The starting design was a nanobody (VHH) modelled against a DjlA N-terminal domain-containing co-chaperone protein from Desulfovibrio, whose sequence here may cover just one domain. It sat across helices and loops of the target, making contact mainly through CDR2 and CDR3.

The target sequence was: MFSENFNPKQQAVFLGLLDRLIMADGVITVHEDVKMREFQAAFPDVIAEDIPDDILRTVFTARRDKVAVLLELLSVALAERSLNKDDEQFLEKLCIMLGLSQRDLGWMQSWVENMIFLIKQANKFMED

The starting binder sequence was: DVQLVESGGGSVQAGGSLRLSCAASGRTSKLKKMAWFRQAPGKEREFVVAILLKTGYTSYADSVKGRFTISVDNAKDTVYLQMNSLKPEDTAVYYCAAETSLLRFGGDPDYWGLGTQVTVSS

Predicted starting complex, target first:
């Protein structure tokens, strides 16, 4: 997990950002439910926090942590489909608030798409 | 515990506007987000809009984006749904919903109102 080294505050704020990502249509997909359960199990006793966007940089200060947030959220959003317009706008705004470039976002998105492709390819090798 | 009461429903002509209200009472300090859902006859209940009560972050269904606006008055524990440019397909019972957590395992909101009828004539 890219969020493996998050401190408790970072974990709480990340869970709040995850909630915003999946809230877009008000219906939780099976994949989104599974991912929520995985993060909650990885961050036991952490309660999600909703904080103003303009203070996100005070929570995620190092570039490593900013990139980890975006890679985790992209991995959720791209797992079963391409980004819809709402997810794209949310992630673009988040990238700006964290002080990363739109070029950085494009790189991260391409990387996650390639990772998903490789995982699907490996699963095909494991099928009879 | 928490009660949600919707109001403001009624009948309008296509292109008209309505403003729905949802008043929350009881132990409202534990609420983290509120939403509107709607259910047309013979259809499943569908998401319309949600708002995070602390920051005002909102998310809208595509079918209503640009026409509907949610707002909150935290002093009155009330959310409003301004519905503009109404279409016959917006005809439904509109339900207010509320949740006490930001994340939850896939399920229904914690609290539901009884609903208010909105009818849009062509």
């Amino acid at each position: 997990m890219f969020s493996e080294n998050f401190n408790p505050k970072q974990q709480a704020v990340f869970l709040g950002l995850l909630d915003r990502l999946i809230m877009a249509d008000g219906v939780i997909t099976v994949h989104e439910d599974v991912k929520m359960r995985e993060f909650q199990a990885a961050f036991p006793d952490v309660i999600a926090e909703d904080i103003p966007d303009d203070i996100l940089r005070t929570v995620f200060t190092a570039r490593r942590d900013k990139v980890a947030v975006l890679l985790e959220l992209l991995s959720v959003a791209l797992a079963e489909r391409s980004l819809n317009k709402d997810d794209e706008q949310f992630l673009e705004k988040l990238c700006i608030m964290l002080g990363l470039s739109q070029r950085d976002l494009g790189w991260m998105q391409s990387w996650v798409e390639n990772m998903i492709f490789l995982i699907k390819q490996a699963n095909k090798f494991m099928e009879d | 515990d928490v009660q949600l009461v919707e109001s403001g429903g009624g009948s309008v002509q296509a292109g008209g506007s309505l403003r729905l209200s949802c008043a929350a009472s009881g132990r409202t300090s534990k609420l983290k987000k509120m939403a509107w859902f709607r259910q047309a006859p013979g259809k499943e209940r569908e998401f319309v809009v949600a708002i995070l009560l602390k920051t005002g972050y909102t998310s809208y269904a595509d079918s209503v984006k640009g026409r509907f606006t949610i707002s909150v008055d935290n002093a009155k524990d009330t959310v409003y749904l301004q519905m503009n440019s109404l279409k016959p397909e917006d005809t439904a019972v509109y339900y207010c919903a509320a949740e006490t957590s930001l994340l939850r395992f896939g399920g229904d909101p914690d609290y539901w109102g009884l609903g208010t009828q909105v009818t849009v004539s062509s």

Numbering ran sequentially along each chain, not by an antibody scheme. All structures and binding effects came from computation, not from measurement.

In CDR1, the binder's Lys33 formed a salt bridge with target Asp19. CDR2 lay over the target's Arg20, Met23 and Asp50, while in CDR3, Leu102 met the target loop from Ala48 to Asp50 and Leu103 reached target Leu15 and Met36. Each variant was made from the best design so far, called the parent, and compared with it.

The first variant was Gly106Leu, at a CDR3 glycine whose backbone hydrogen-bonded to target Asp33. It ranked better and became the parent. The leucine only grazed target Met23 and Gly26, but hydrogen bonds appeared elsewhere, from binder Thr55 to target Arg20 and from the backbone of binder Leu103 to target Asp19. Replacing a flexible glycine may have helped by changing how the binder settled.

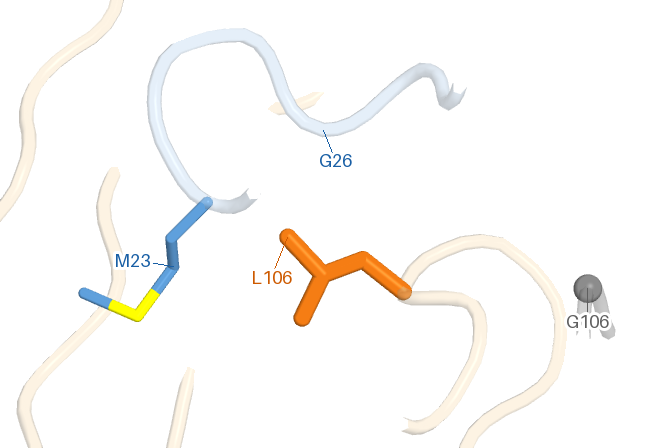
Gly106Leu is shown near target Met23 and Gly26, with the old binder laid onto the new pose, the old side chain gray, the new one orange and target residues blue. Throughout, dashed lines are the polar contacts of just the one model drawn; the description keeps to bonds found in a majority of the models.

Thr55Ser changed a CDR2 residue that hydrogen-bonded to target Arg20 and Asp50 and rested against Asp50, Ile51 and Pro52. The modelled interaction got stronger, and the substitution was kept. Serine gave up the packing but retained both polar partners and added a backbone hydrogen bond to Asp50. Binder Lys32 also gained a hydrogen bond to the backbone of target Ala48. Shedding a methyl group while keeping the hydroxyl probably allowed a closer fit.

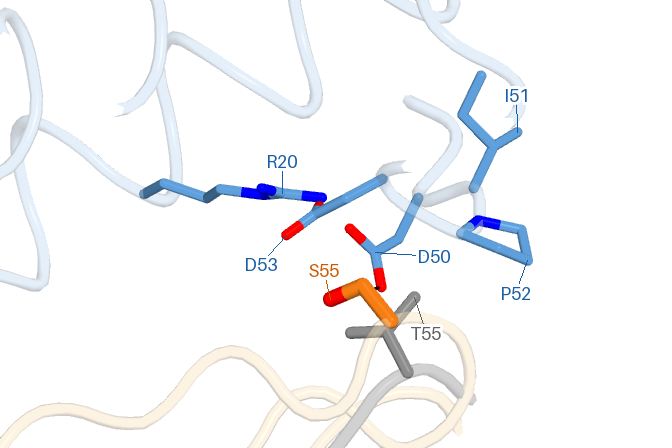
Thr55Ser is shown with target Arg20 and the loop from Asp50 to Asp53.

Tyr57Phe removed the hydroxyl from a CDR2 ring lying against target Arg20, Met23 and Phe90. It scored about level with the parent and was not adopted. Phenylalanine touched the same residues, suggesting that the hydroxyl added little.

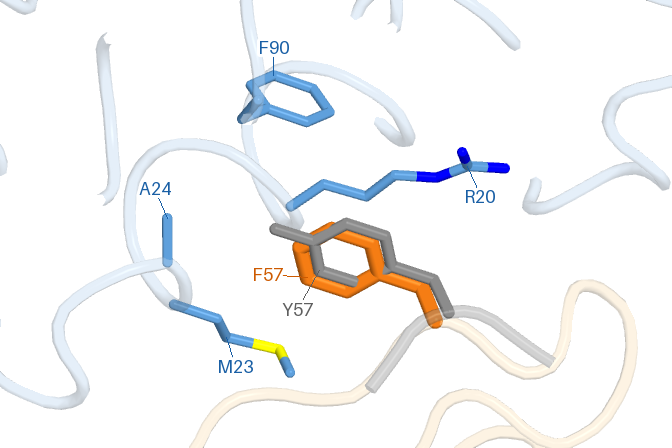
Tyr57Phe is shown among target Arg20, Met23, Ala24 and Phe90.

Leu103Ile + Leu106Phe altered CDR3. Leu103 had touched target Leu15, Leu18, Asp19, Met36 and Ala48, with a backbone hydrogen bond to Asp19, while Leu106 rested on target Gly26. The pair ranked far worse. Ile103 picked up target Gln40 but lost Leu18 and Asp19, including the hydrogen bond, and Phe106 lay on target Met23. Either the altered branching or the bulky ring could have unsettled the loop.

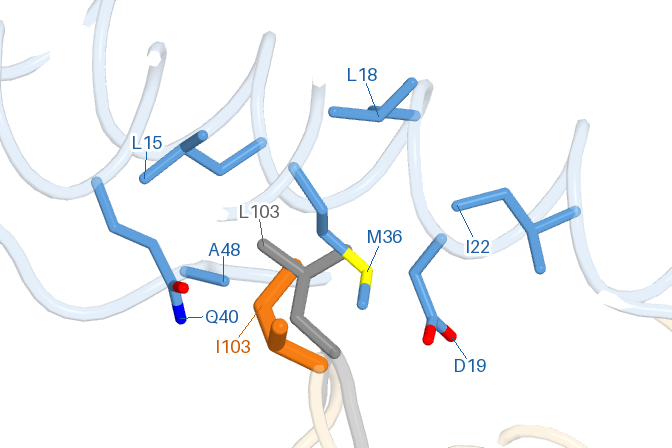
Leu103Ile is shown with target residues including Leu15, Leu18, Asp19, Met36 and Gln40.

Ser59Asp replaced a CDR2 serine that nestled against target Met23 and Ala24 and hydrogen-bonded to their backbones. This variant scored below the parent. Aspartate still touched Met23, but it lost the hydrogen bonds and sat near target Asp86. The missing bonds and the repulsion between like charges were both plausible costs.

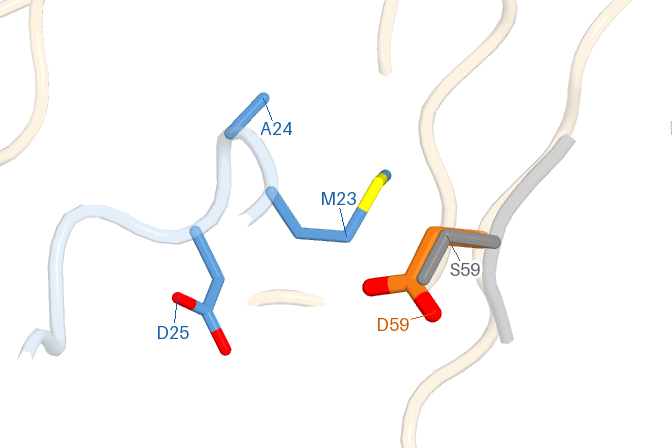
Ser59Asp is shown beside target Met23, Ala24 and Asp25.

Ser55Arg exchanged the serine bonded to target Arg20 and Asp50 for a long, positive side chain. The modelled interaction got far weaker. No reliable pose emerged, so the new contacts were unknown. Although Asp50 offered an opposite charge, arginine may have been too large for the site or been repelled by Arg20.

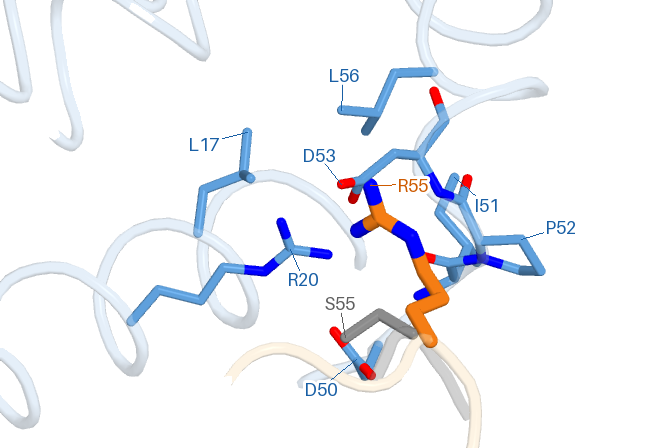
Ser55Arg is shown laid onto the parent's pose, near target Arg20, Asp50, Ile51, Pro52 and Asp53.

Leu102Met changed the CDR3 leucine that covered target Asp19, Ala48, Glu49 and Asp50. It was expected to hurt binding. Methionine kept most of those contacts but lost Glu49, and binder Lys32 lost its bond to Ala48. A flexible, unbranched chain perhaps filled this surface less well than leucine.

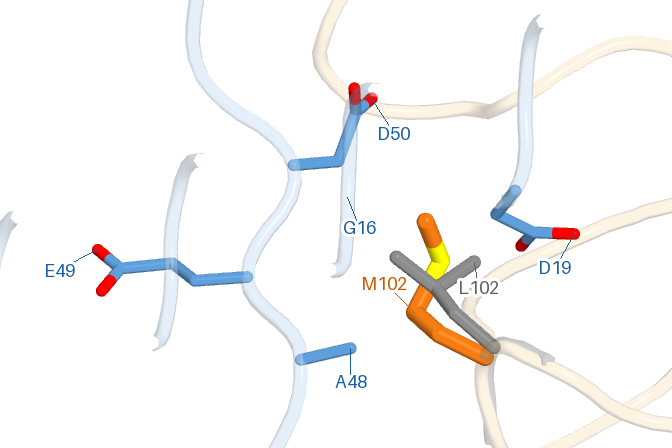
Leu102Met is shown with target Gly16, Asp19, Ala48, Glu49 and Asp50.

In Lys33Arg + Ser101Gln, the old lysine had formed the salt bridge with target Asp19 and leaned on Met23, whereas the CDR3 serine had no lasting target contact. The variant scored above the parent, and both substitutions were carried forward. Arg33 kept the salt bridge without the Met23 contact, and Gln101 found no steady partner. Arginine's broad charged group may have suited the carboxylate, but the contacts did not explain the gain, and neither substitution was tested alone.

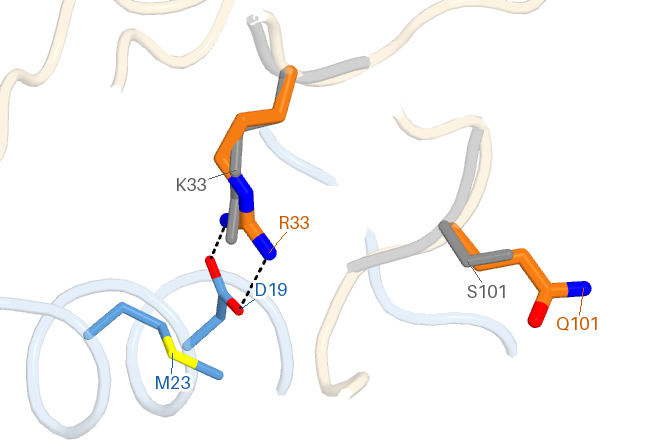
Lys33Arg + Ser101Gln is shown with target Asp19 and Met23.

Ser59Gly + Leu103Ile involved the serine that bonded to the backbone of target Met23 and touched Ala24, along with the leucine seated among target Leu15, Leu18 and Met36. It ranked worse than the new parent. Gly59 lost the hydrogen bond and only brushed Met23. This time Ile103 kept all of leucine's contacts and added target Gln40. That made the missing serine a plausible cause, although the effects could not be separated.

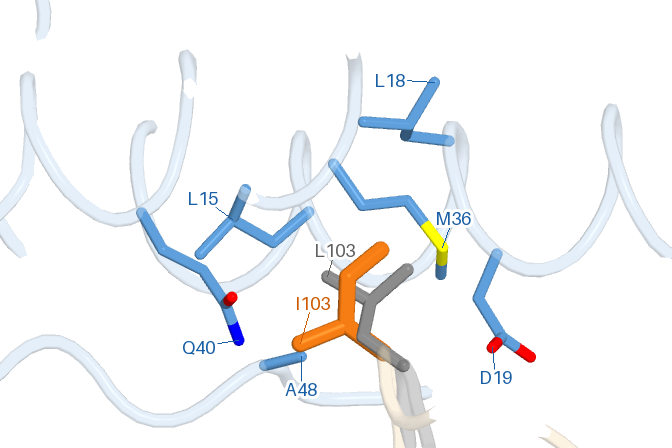
Leu103Ile is shown among target Leu15, Leu18, Asp19, Met36, Gln40 and Ala48.

Lys54Arg + Ser55Asn changed neighbors in CDR2, where the lysine lay against target Asp50 and the serine bonded to Arg20 and Asp50. The result scored far below the parent. Arg54 still touched Asp50, but Asn55 made only faint contact with target Asp50 and Ile51, without serine's hydrogen bonds. Binder Lys32, Leu52 and Tyr57 lost contacts too. Asparagine, though polar, may have had an unsuitable reach, and a cost from Arg54 could not be excluded.

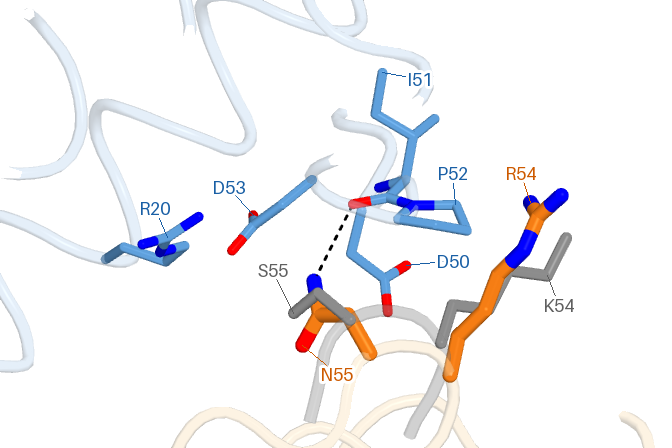
Lys54Arg + Ser55Asn is shown with target Arg20 and the loop from Asp50 to Asp53.

Arg33His + Tyr57Trp replaced both the salt-bridge partner of target Asp19 and the ring resting on target Arg20 and Phe90. Together they made the modelled interaction much weaker. His33 hydrogen-bonded to Asp19 and touched target Met23, while Trp57 kept tyrosine's partners. Trading a salt bridge for a bond from a shorter, mostly neutral residue was a likely cost, though tryptophan's bulk might also have mattered.

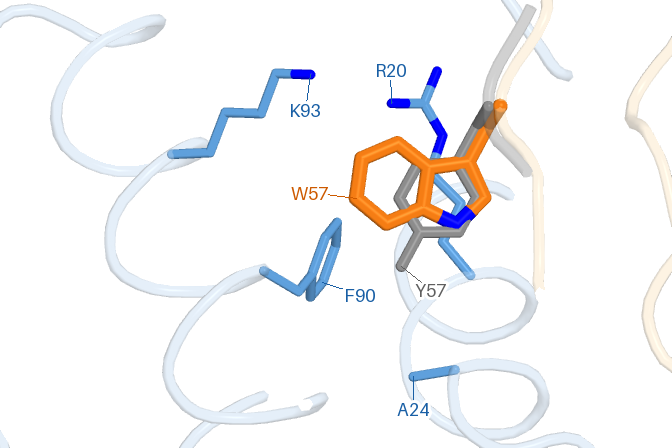
Tyr57Trp is shown with target Arg20, Ala24, Phe90 and Lys93.

Arg104Gln removed the charge from a CDR3 residue in slight contact with target Met23. The ranking hardly moved, and the parent stayed. Glutamine touched Met23 just as lightly, so this side chain seemed to contribute little to the interface.

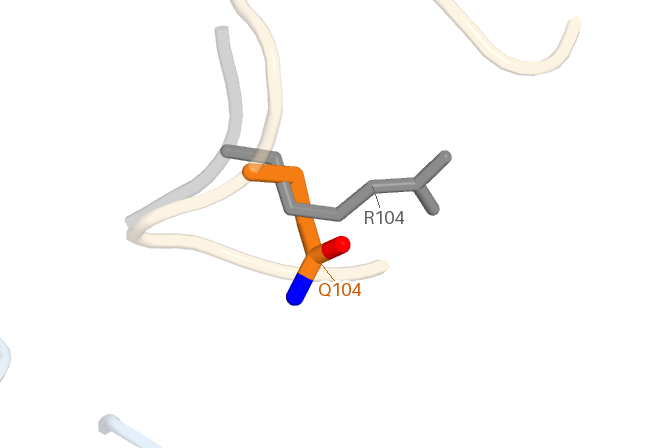
Arg104Gln is shown with no target residue close enough to be drawn.

Tyr57His put a different ring in place of the tyrosine on target Arg20 and Phe90. Predicted binding was essentially unchanged, and tyrosine was retained. Histidine kept both partners. Elsewhere, binder Tyr60 gained a backbone-to-backbone hydrogen bond with target Ala24, while binder Asp62 approached the like-charged target Asp25. A smaller, more polar ring apparently served about as well.

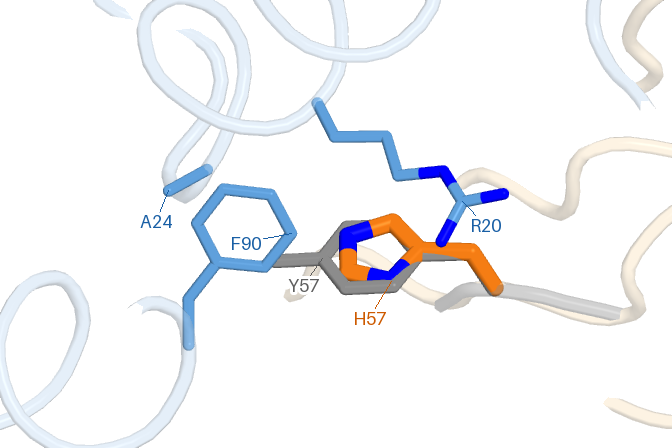
Tyr57His is shown beside target Arg20, Ala24 and Phe90.

Leu102Arg + Leu106Met replaced CDR3 leucines, the former lying on target Asp19, Ala48 and Asp50, the latter on target Met23 and Gly26. This combination ranked far worse, and the binder could not be placed with confidence. Position 102 may have needed a compact hydrophobic group despite its acidic neighbors, but the methionine's share of the loss was unknown.

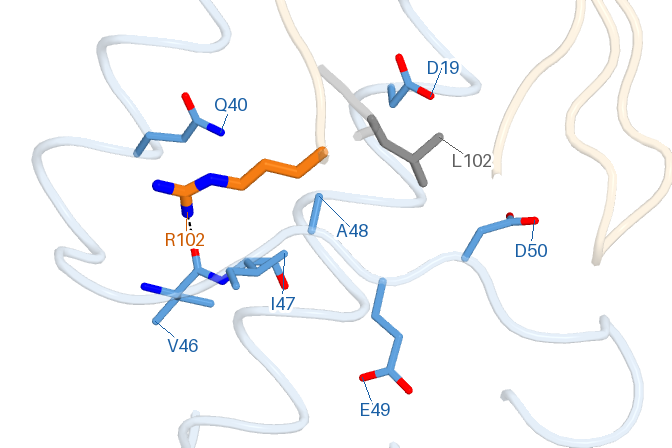
Leu102Arg is shown with target Asp19, Gln40 and the stretch from Val46 to Asp50.

Ser55Tyr placed a ring-borne hydroxyl where serine had hydrogen-bonded to target Arg20 and Asp50. It was expected to hurt binding greatly. Tyrosine lay against target Asp50, Ile51 and Pro52 but made none of those bonds, and binder Tyr57 lost touch with target Phe90. Along with the other substitutions here, this suggested that the site favored a hydroxyl on a very small side chain.

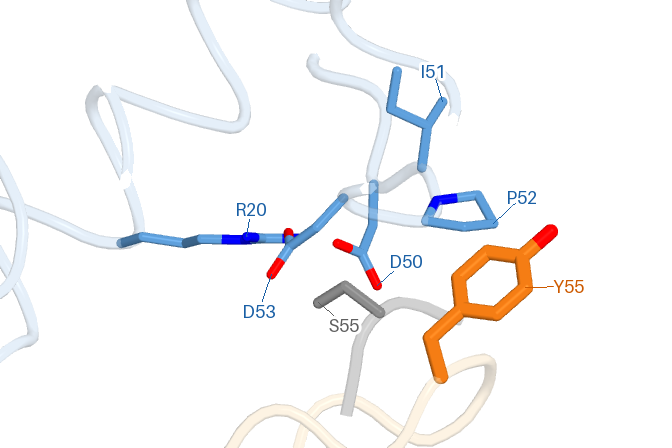
Ser55Tyr is shown near target Arg20, Asp50, Ile51, Pro52 and Asp53.

Leu52Gly removed a CDR2 side chain that pressed against target Arg20 and Asp50. The variant scored far below the parent. Glycine scarcely reached Asp50, and binder Ser55 lost its hydrogen bond to Arg20. Leucine therefore seemed both to fill space and to support the polar contacts beside it, although glycine's flexibility could also have loosened the loop.

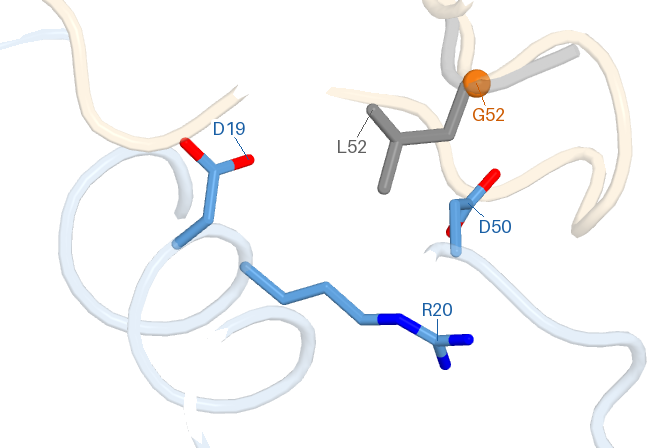
Leu52Gly is shown with target Asp19, Arg20 and Asp50.

Tyr57Phe + Leu102Val changed the ring on target Arg20 and Phe90 and the leucine on target Asp19, Ala48 and Asp50. The modelled interaction became far weaker, with no dependable pose to inspect. Because Tyr57Phe alone had been neutral in an earlier parent, valine was the likelier cause, perhaps being too short to span the surface that leucine covered.

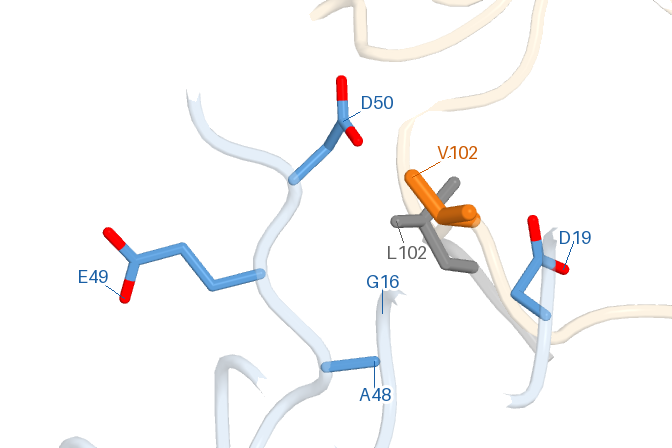
Leu102Val is shown laid onto the parent's pose, near target Gly16, Asp19, Ala48, Glu49 and Asp50.

The best design overall carried Lys33Arg + Thr55Ser + Ser101Gln + Gly106Leu. It ranked far better than the starting design, and its interface was predicted with confidence.

Its sequence was: DVQLVESGGGSVQAGGSLRLSCAASGRTSKLKRMAWFRQAPGKEREFVVAILLKSGYTSYADSVKGRFTISVDNAKDTVYLQMNSLKPEDTAVYYCAAETQLLRFLGDPDYWGLGTQVTVSS

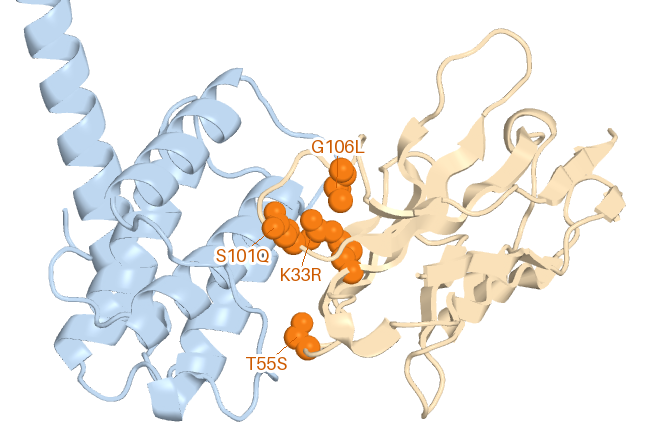
The whole final complex is shown with the target pale blue, the binder pale orange and the side chains that differ from the start as orange spheres.

Against this target, the predictions favored a binder that engaged Asp19, Arg20 and Asp50 with well-placed polar groups and surrounded them with leucines. On the binder, that meant a positive residue at 33 facing target Asp19, with arginine favored in the company of Gln101, a small serine at 55 bridging target Arg20 and Asp50, and a serine at 59 bonding to the backbone of target Met23. Leucine was favored at 52 and 102, and over glycine at 106. Leu103 covered the hydrophobic patch of target Leu15, Leu18 and Met36, though it was never changed alone. There was more freedom at 57, where tyrosine, phenylalanine and histidine scored alike, and at 104.

The predictions argued against larger residues at 55, removing the side chain at 52, an acid at 59 near target Asp86, and replacing Leu102. Nor did they reward adding positive charge simply because a target acid lay nearby, since the variants with arginine at 55 or 102 both ranked far worse.